# Editing a minibinder against a response regulator receiver

A lone phenylalanine is the only aromatic residue in this binding site, a largely hydrophobic stretch of helices and strands bordered by charged loops. The target is a response regulator receiver protein from Pseudomonadota, possibly just one domain of it.

Target sequence: MNESSGENAPDCLESGLSVLLVDDQPFVGEVIRRALRSEHDINLHVCTDAHRAMAVARDVKPTVILQDLVMPEIDGLDLVRAWRADAETARVPIIVLSAKEEPIV

Starting binder, 65 residues: QIRILVLELAARFAIIIARGRRDGKSRKEIYEELYKELEKVAKKEGPKVLEKVLEQIIFIEDEEQ

Structure prediction before any mutation:
């Protein structure tokens, strides 16, 4: 908390933004975290289990959701549908990461 | 390795969208900022690389409007 402004500057303190990443690969979370490292008004939350993502979103109340399309146990489109069916996340923009470069195996 | 570029662009999109929503920017204003990020990628990496990146990022907006 290094704000130098104001007598009661809670406004700056409350302006943080939450981004939720749903991706089961730690590498993805690390790249996203690095890309956000200088954005001090943005809080990154990483969820590696798509079935827990709804509970995490309820706590975090993300402004934007980043999610992978291809995940081990869940179709990414089913997760999109779940976001849209829940009032807490129904209006949150979603960025879907479609990894076309499937493992060559 | 185009995957790193995809993830970096997705992070920039998230920043722009989150801040735009906080600041009450219109959908059009937010899209204009996203487009500027795409122009930066095209200038730095070339338009063919940008095309490959865009095949891997899907933006799904709510149907609020």
């Amino acid at each position: 908390m290094n704000e130098s402004s104001g007598e009661n500057a809670p406004d700056c303190l409350e302006s943080g933004l939450s981004v939720l990443l749903v991706d089961d690969q730690p590498f993805v979370g690390e790249v996203i975290r690095r890309a956000l490292r200088s954005e001090h008004d943005i809080n990154l939350h990483v969820c590696t289990d798509a079935h827990r993502a709804m509970a995490v979103a309820r706590d975090v109340k993300p402004t934007v959701i980043l999610q992978d399309l291809v995940m081990p146990e869940i179709d990414g489109l089913d997760l999109v549908r779940a976001w849209r069916a829940d009032a807490e996340t129904a209006r949150v923009p979603i960025i879907v990461l479609s990894a076309k470069e499937e493992p060559i195996v | 390795q185009i995957r790193i570029l995809v993830l970096e662009l997705a992070a920039r999109f998230a920043i722009i969208i989150a801040r735009g929503r906080r600041d009450g920017k219109s959908r059009k204003e937010i899209y204009e900022e996203l487009y500027k990020e795409l122009e930066k990628v095209a200038k730095k990496e070339g338009p063919k690389v940008l095309e490959k990146v865009l095949e891997q990022i899907i933006f799904i907006e709510d149907e609020e409007q």

The binder lays its first helix across the site and pairs a short strand with a target strand. All structures and effects here come from computation, with nothing measured in the lab. Every edit is to the binder, and each mutant is built from and compared with the template, the best design so far.

## 1. Positions 11, 19, 22 and 60

Q: Ala11 touches target Leu36, Arg19 and Arg22 form salt bridges to the target's Glu39/Asp41 loop, and Ile60 rests on target Val80 and Val96. Is a mutant with p.Ala11Phe, p.Arg19Asn, p.Arg22Glu and p.Ile60Leu predicted to bind more tightly?

A: No; predicted binding is far weaker. Leu60 keeps the old contacts, but the arginines' salt bridges vanish. Phe11 reaches target Val19, Ile32 and Ala35 while binder residues 4, 7 and 14 lose packing, perhaps because the ring displaces the helix.

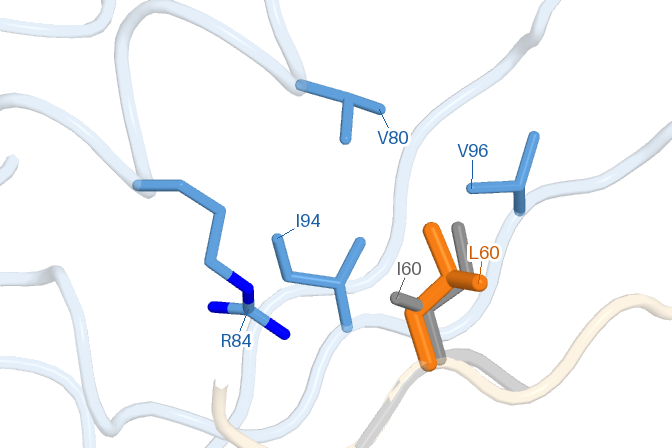
The p.Ile60Leu edit beside target Val80, Arg84, Ile94 and Val96, with the old side chain gray, the new one orange and target residues blue. Throughout, dashed lines are the polar contacts of just the one model drawn; a bond that most other predictions lack is treated as absent in the text.

## 2. Positions 21 and 58

Q: Arg21 packs against target Pro93 and hydrogen-bonds to the backbone of target Arg91. Ile58 pairs backbones with target Val96. With p.Arg21Met and p.Ile58Leu, is predicted binding stronger or weaker?

A: Neither; about equal. Met21 gives up the hydrogen bond but still covers Pro93, and Leu58 preserves the pairing, which needs no particular side chain.

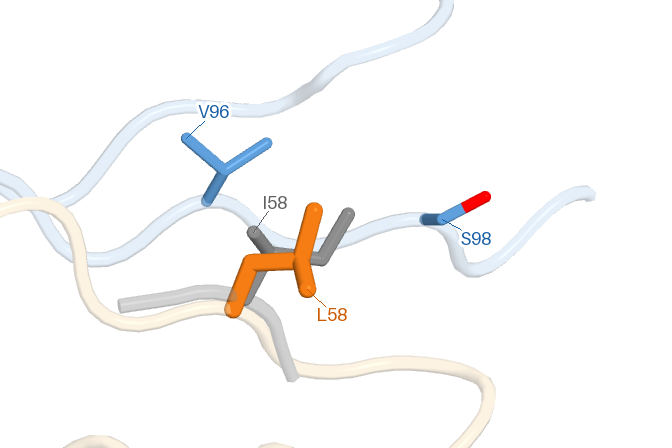
The p.Ile58Leu edit with target Val96 and Ser98.

## 3. Positions 3, 13, 14 and 60

Q: Arg3 and Phe13 only graze the target. Ala14 sits against target Val19 and Leu66, and Ile60 against target Val80 and Val96. Do p.Arg3Gln, p.Phe13Glu, p.Ala14His and p.Ile60Arg favour or disfavour the modelled complex?

A: They strongly disfavour it, and no reliable pose emerges. Histidine and arginine plausibly bring too much bulk and polarity to hydrophobic spots, though neither is tested alone.

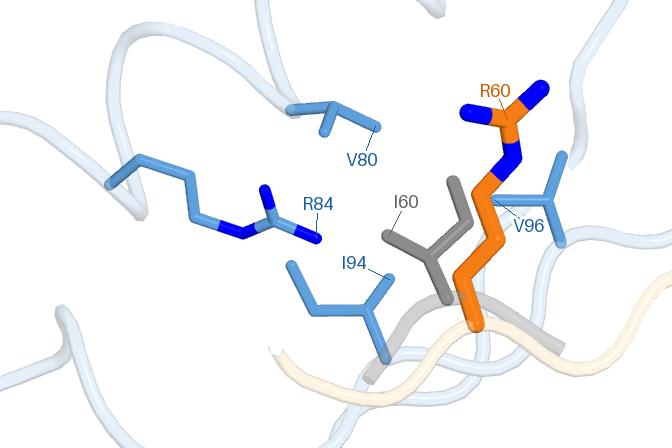
The p.Ile60Arg edit with target Val80, Arg84, Ile94 and Val96.

## 4. Positions 11 and 22

Q: Ala11 meets target Leu36, while Arg22 lies on target Leu17 and pairs with target Asp41. Should p.Ala11Asp and p.Arg22Gln tighten predicted binding?

A: No; it is weaker. Gln22 keeps Leu17 but cannot form the salt bridge. Asp11 puts a charge against target Ile32 and Leu36, and packing slips at binder residues 7, 14 and 17. Either edit could be responsible.

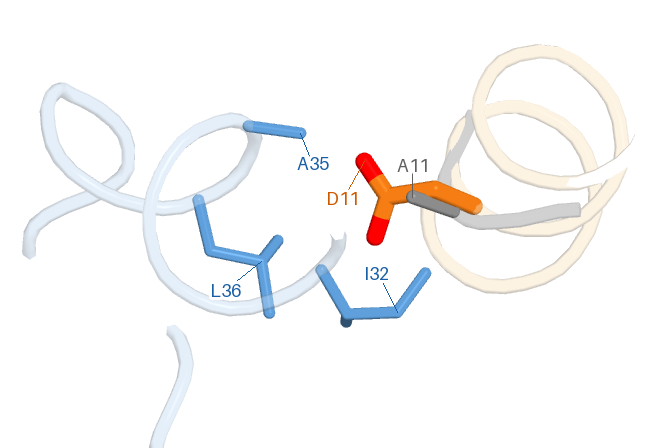
The p.Ala11Asp edit with target Ile32, Ala35 and Leu36.

## 5. Positions 62 and 64

Q: In the binder's tail, Asp62 touches target Arg91 and Glu64 has no stable partner. Which word fits predicted binding after p.Asp62His and p.Glu64Gln, stronger or weaker?

A: Neither. His62 still touches Arg91 and Gln64 remains free, suggesting that these negative charges contribute little.

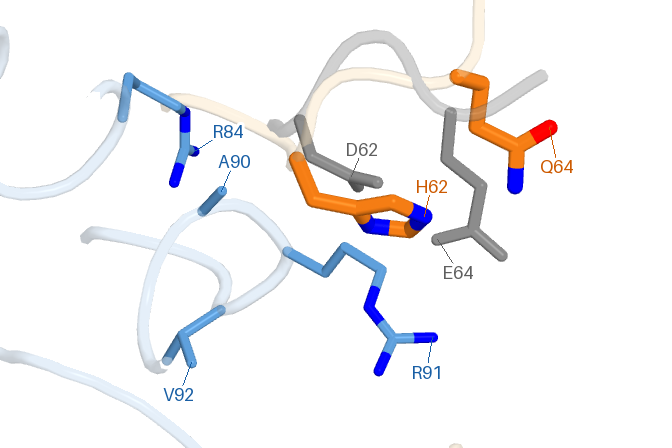
The p.Asp62His and p.Glu64Gln edits near target Arg84, Ala90 and Arg91.

## 6. Positions 3, 7, 58 and 64

Q: Leu7 lies on target Val28, Val31 and Ile32, and Ile58 pairs with target Val96. Arg3 brushes the target and Glu64 is free. Is complex formation predicted to gain or suffer from p.Arg3Met, p.Leu7Asp, p.Ile58Lys and p.Glu64Gly?

A: Neither; it is about the same. Met3 and Gly64 make only glancing contact, and Lys58 keeps the backbone pairing. Asp7 loses Ile32, but binder Ala10 and Ile57 pick up target Leu97, which may compensate.

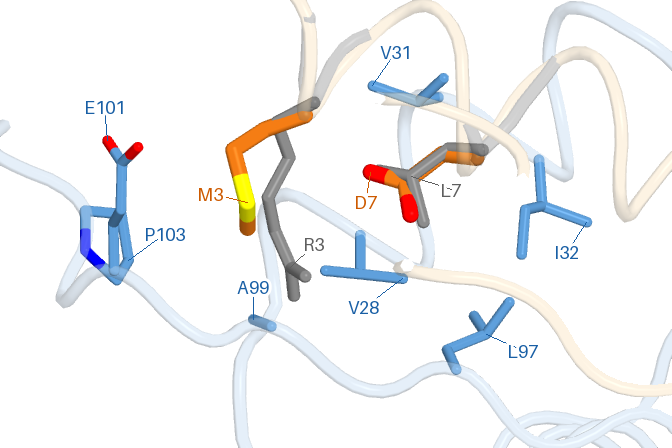
The p.Leu7Asp and p.Arg3Met edits with target Val28, Val31, Ile32, Leu97 and Ala99.

## 7. Positions 15, 56 and 62

Q: Ile15 contacts target Leu36, Glu39 and Ile42. Gln56 pairs backbones with target Ser98 and touches target Lys100, while Asp62 meets target Arg91. Do p.Ile15Val, p.Gln56His and p.Asp62Pro give a tighter predicted complex?

A: Yes, and this mutant becomes the template. Val15 retains only Glu39, and His56 adds a hydrogen bond to the Ser98 backbone. Pro62 reaches target Pro93 as well as Arg91, and binder Gln65 settles on Arg91. A stiffer tail may help, but the edits share the credit.

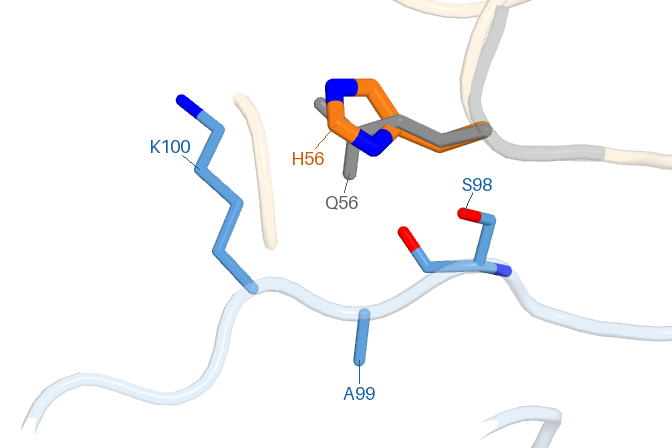
The p.Gln56His edit with target Ser98, Ala99 and Lys100.

## 8. Positions 3, 52 and 63

Q: Arg3 now hydrogen-bonds to target Gln25 and leans on target Phe27, the site's lone aromatic. Lys52 and Glu63 have no lasting contacts. Stronger or weaker: what is predicted for p.Arg3Met, p.Lys52Arg and p.Glu63Pro?

A: Neither; about equal. Met3 moves to target Ala99, Arg52 stays free, and Pro63 skims target Arg84 and Ala90. Binder Glu61 gains a hydrogen bond to Arg84 as Gln65 loses its packing on target Arg91, so the changes may cancel.

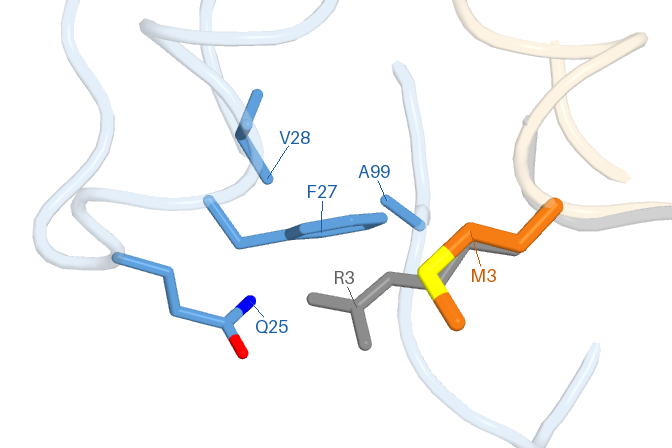
The p.Arg3Met edit with target Gln25, Phe27, Val28 and Ala99.

## 9. Positions 17, 58 and 61

Q: Ile17 nestles against target Val64, Pro93 and Ile95. Ile58 pairs with target Val96, and Glu61 grazes target Arg84. Is the modelled complex favoured or disfavoured by p.Ile17Pro, p.Ile58Val and p.Glu61Ala?

A: Heavily disfavoured. Val58 and Ala61 behave like their predecessors, but Pro17 holds only Pro93. Proline also disrupts a helix's hydrogen bonding, making it the likeliest cause.

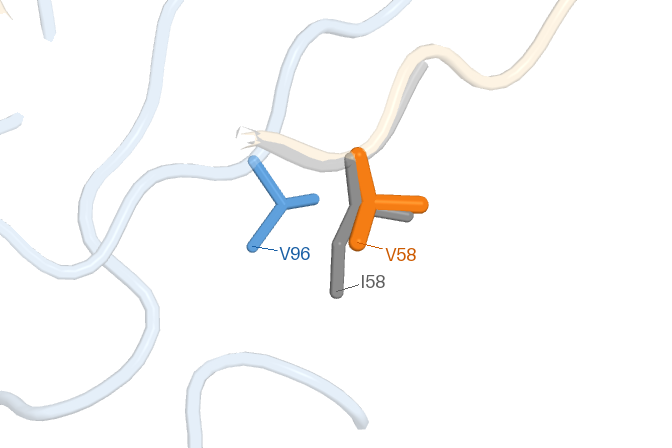
The p.Ile58Val edit with target Val96.

## 10. Positions 3, 58, 59 and 63

Q: Arg3 engages target Gln25 and Phe27, Ile58 pairs with target Val96, Phe59 covers target Pro93, and Glu63 is free. Is tighter binding expected from p.Arg3Met, p.Ile58Leu, p.Phe59Tyr and p.Glu63Pro?

A: Yes, and all four edits enter the template. Met3 touches target Phe27 and Ala99, Leu58 and Tyr59 keep the old contacts, and Pro63 brushes target Arg91. Only Tyr59 has not already appeared in a neutral mutant, but the contacts do not show whether it or the combination matters.

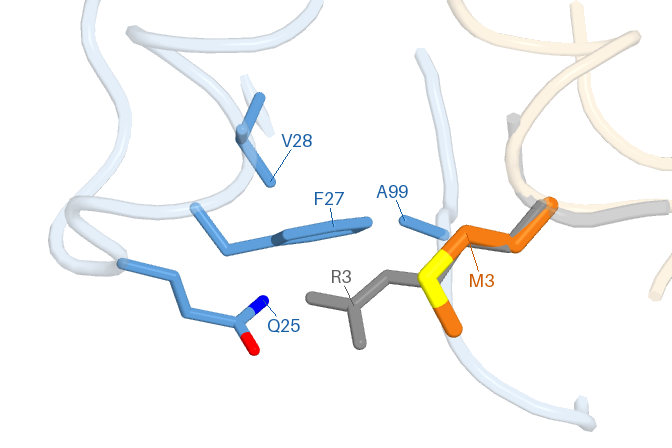
The p.Arg3Met edit beside target Gln25, Phe27, Val28 and Ala99.

## 11. Positions 18, 55 and 57

Q: Ala18 fits against target Leu17 and Thr63, Glu55 has no steady partner, and Ile57 skims target Ile95 and Val96. Do p.Ala18Ile, p.Glu55Val and p.Ile57Trp make predicted binding stronger or weaker?

A: Much weaker, despite new contacts. Ile18 adds target Ile42 and Val64, Val55 reaches target Pro103 and Ile104, and Trp57 lies on target Ile95 and Leu97. However, binder Ala14 leaves target Val19 and Leu66, and binder Ile17 leaves Val64. The extra bulk probably unseats the helix.

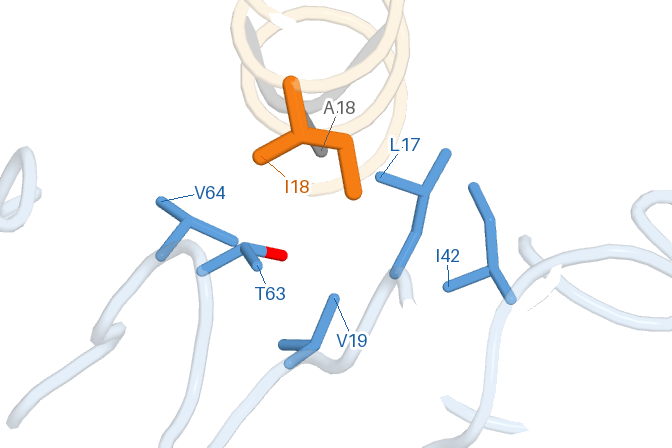
The p.Ala18Ile edit with target Leu17, Val19, Ile42, Thr63 and Val64.

## 12. Positions 61 and 65

Q: Glu61 grazes target Arg84, while Gln65 packs against and hydrogen-bonds to target Arg91. Do p.Glu61Pro and p.Gln65Tyr favour or disfavour the computed complex?

A: Neither; it is essentially unaffected. Pro61 gains a backbone hydrogen bond to Arg84 and binder His56 finds target Glu102. Tyr65 keeps only its backbone bond to Arg91, possibly offsetting those gains.

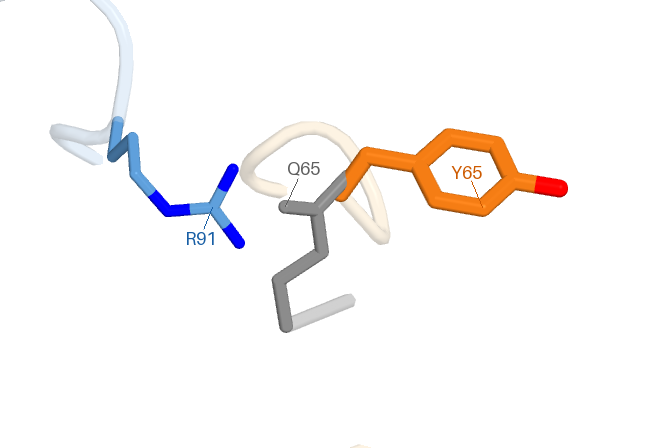
The p.Gln65Tyr edit beside target Arg91, with the old binder laid onto the new pose.

## 13. Positions 34 and 61

Q: Leu34, in the binder's second helix, has no steady target contact, and Glu61 just reaches target Arg84. Does predicted binding tighten with p.Leu34Met and p.Glu61Pro?

A: Yes, and this is the new template. Pro61 again bonds to Arg84 through its backbone, this time with Gln65 unedited. Prolines at 61, 62 and 63 may preorganise the tail. Met34 stays off the interface, though an indirect effect is possible.

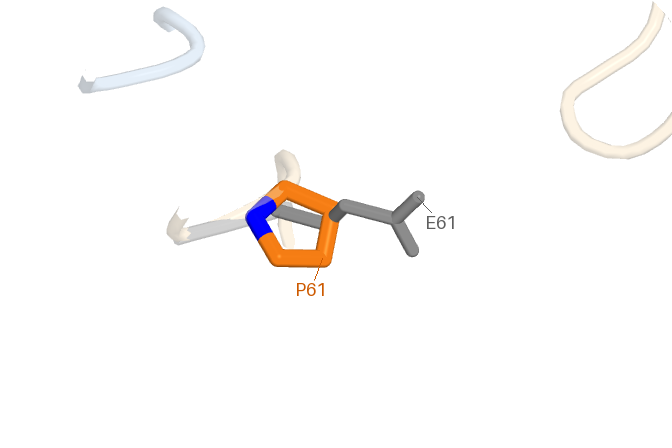
The p.Glu61Pro edit, with no target residue close enough to be drawn.

## 14. Positions 15 and 62

Q: Val15 touches target Glu39, and Pro62 rests on target Arg91 and Pro93. Is predicted binding stronger or weaker with p.Val15Ile and p.Pro62Leu?

A: Far weaker. Ile15 regains target Leu36 and Ile42, and Leu62 keeps the proline's partners, so contacts do not explain the drop. Both edits undo changes from mutant 7, hinting that valine's size, proline's rigidity or both matter.

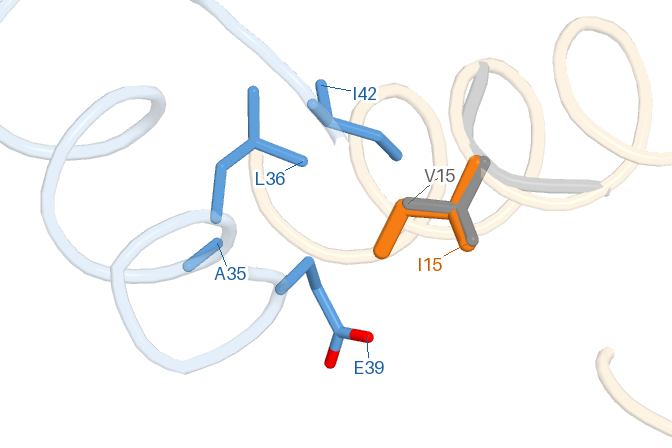
The p.Val15Ile edit with target Ala35, Leu36, Glu39 and Ile42.

## 15. Positions 12, 21 and 39

Q: Arg12 forms a salt bridge with target Glu39, and Arg21 engages target Arg91 and Pro93. The binder's own Glu39 has no stable target contact. Do p.Arg12Gln, p.Arg21Met and p.Glu39Arg favour or disfavour the predicted complex?

A: Neither. Gln12 loses the salt bridge, Met21 swaps its hydrogen bond for packing on target Thr63, and Arg39 stays free. Those polar contacts seem dispensable here, perhaps because binder Arg19 and Arg22 still serve the acidic loop.

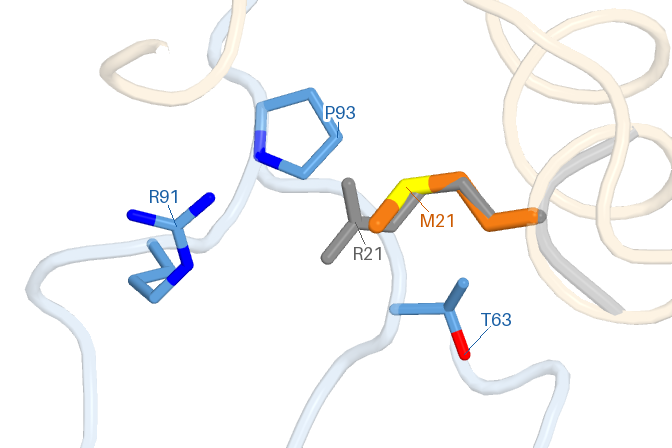
The p.Arg21Met edit with target Thr63, Arg91 and Pro93.

## 16. Positions 7, 55 and 63

Q: Leu7 covers target Val28, Val31 and Ile32, and Glu55 is free. Pro63 now rests on target Arg84 and bonds through its backbone to target Arg91. Are p.Leu7Ala, p.Glu55Gln and p.Pro63Leu predicted to tighten binding?

A: No; they weaken it. Ala7 holds only Val31, Gln55 stays free, and Leu63 merely grazes target Ala90. Since aspartate at 7 was tolerated in mutant 6, the loosened tail may matter as much as the lost leucine.

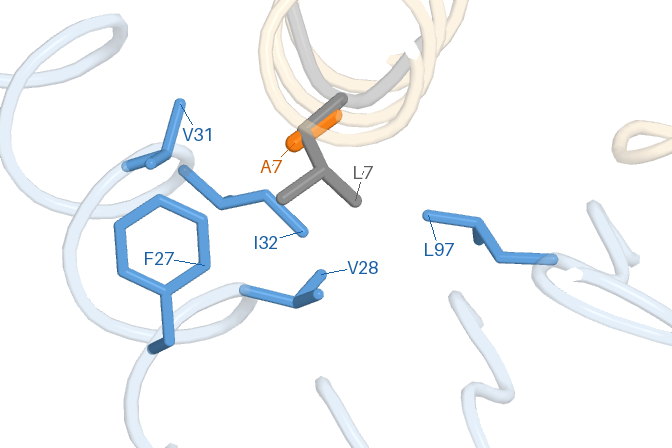
The p.Leu7Ala edit with target Phe27, Val28, Val31, Ile32 and Leu97.

## The best design

Mutant 13 is the overall best, with a confidently modelled interface and far better predicted binding than the start. It carries p.Arg3Met, p.Ile15Val, p.Leu34Met, p.Gln56His, p.Ile58Leu, p.Phe59Tyr, p.Glu61Pro, p.Asp62Pro and p.Glu63Pro.

Final binder: QIMILVLELAARFAVIIARGRRDGKSRKEIYEEMYKELEKVAKKEGPKVLEKVLEHILYIPPPEQ

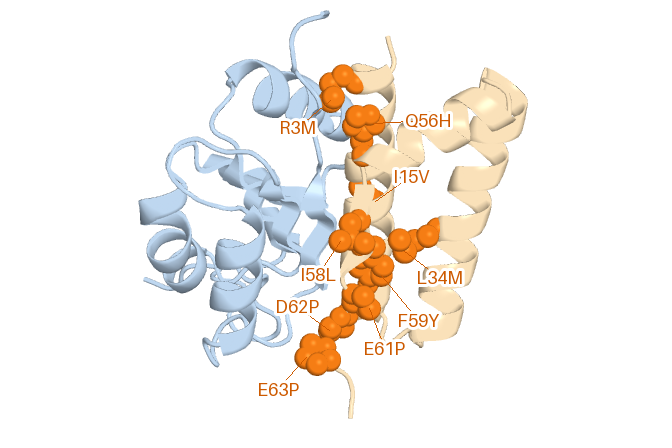
The final complex, with the target pale blue, the binder pale orange and side chains that differ from the start as orange spheres.

## What this target wants

The predictions favour a helix that sits close to the hydrophobic surface, with alanines at binder positions 11, 14 and 18, valine at 15, and larger aliphatic residues at 7 and 17. They also favour keeping Arg19 and Arg22 opposite target Glu39 and Asp41, while the arginines at 12 and 21 appear replaceable.

Along the binder's strand, position 58 pairs through its backbone and accepts varied side chains. The best models have histidine at 56, tyrosine at 59, an aliphatic residue at 60 against target Val80 and Val96, and prolines at 61 to 63 beside target Arg84, Arg91 and Pro93.

Because the edits came in groups, these preferences remain inferences. The predictions argue against bulk or charge at the helix's alanines, proline within that helix, charge at 60, and loosening the tail, even when a mutant gains contacts along the way.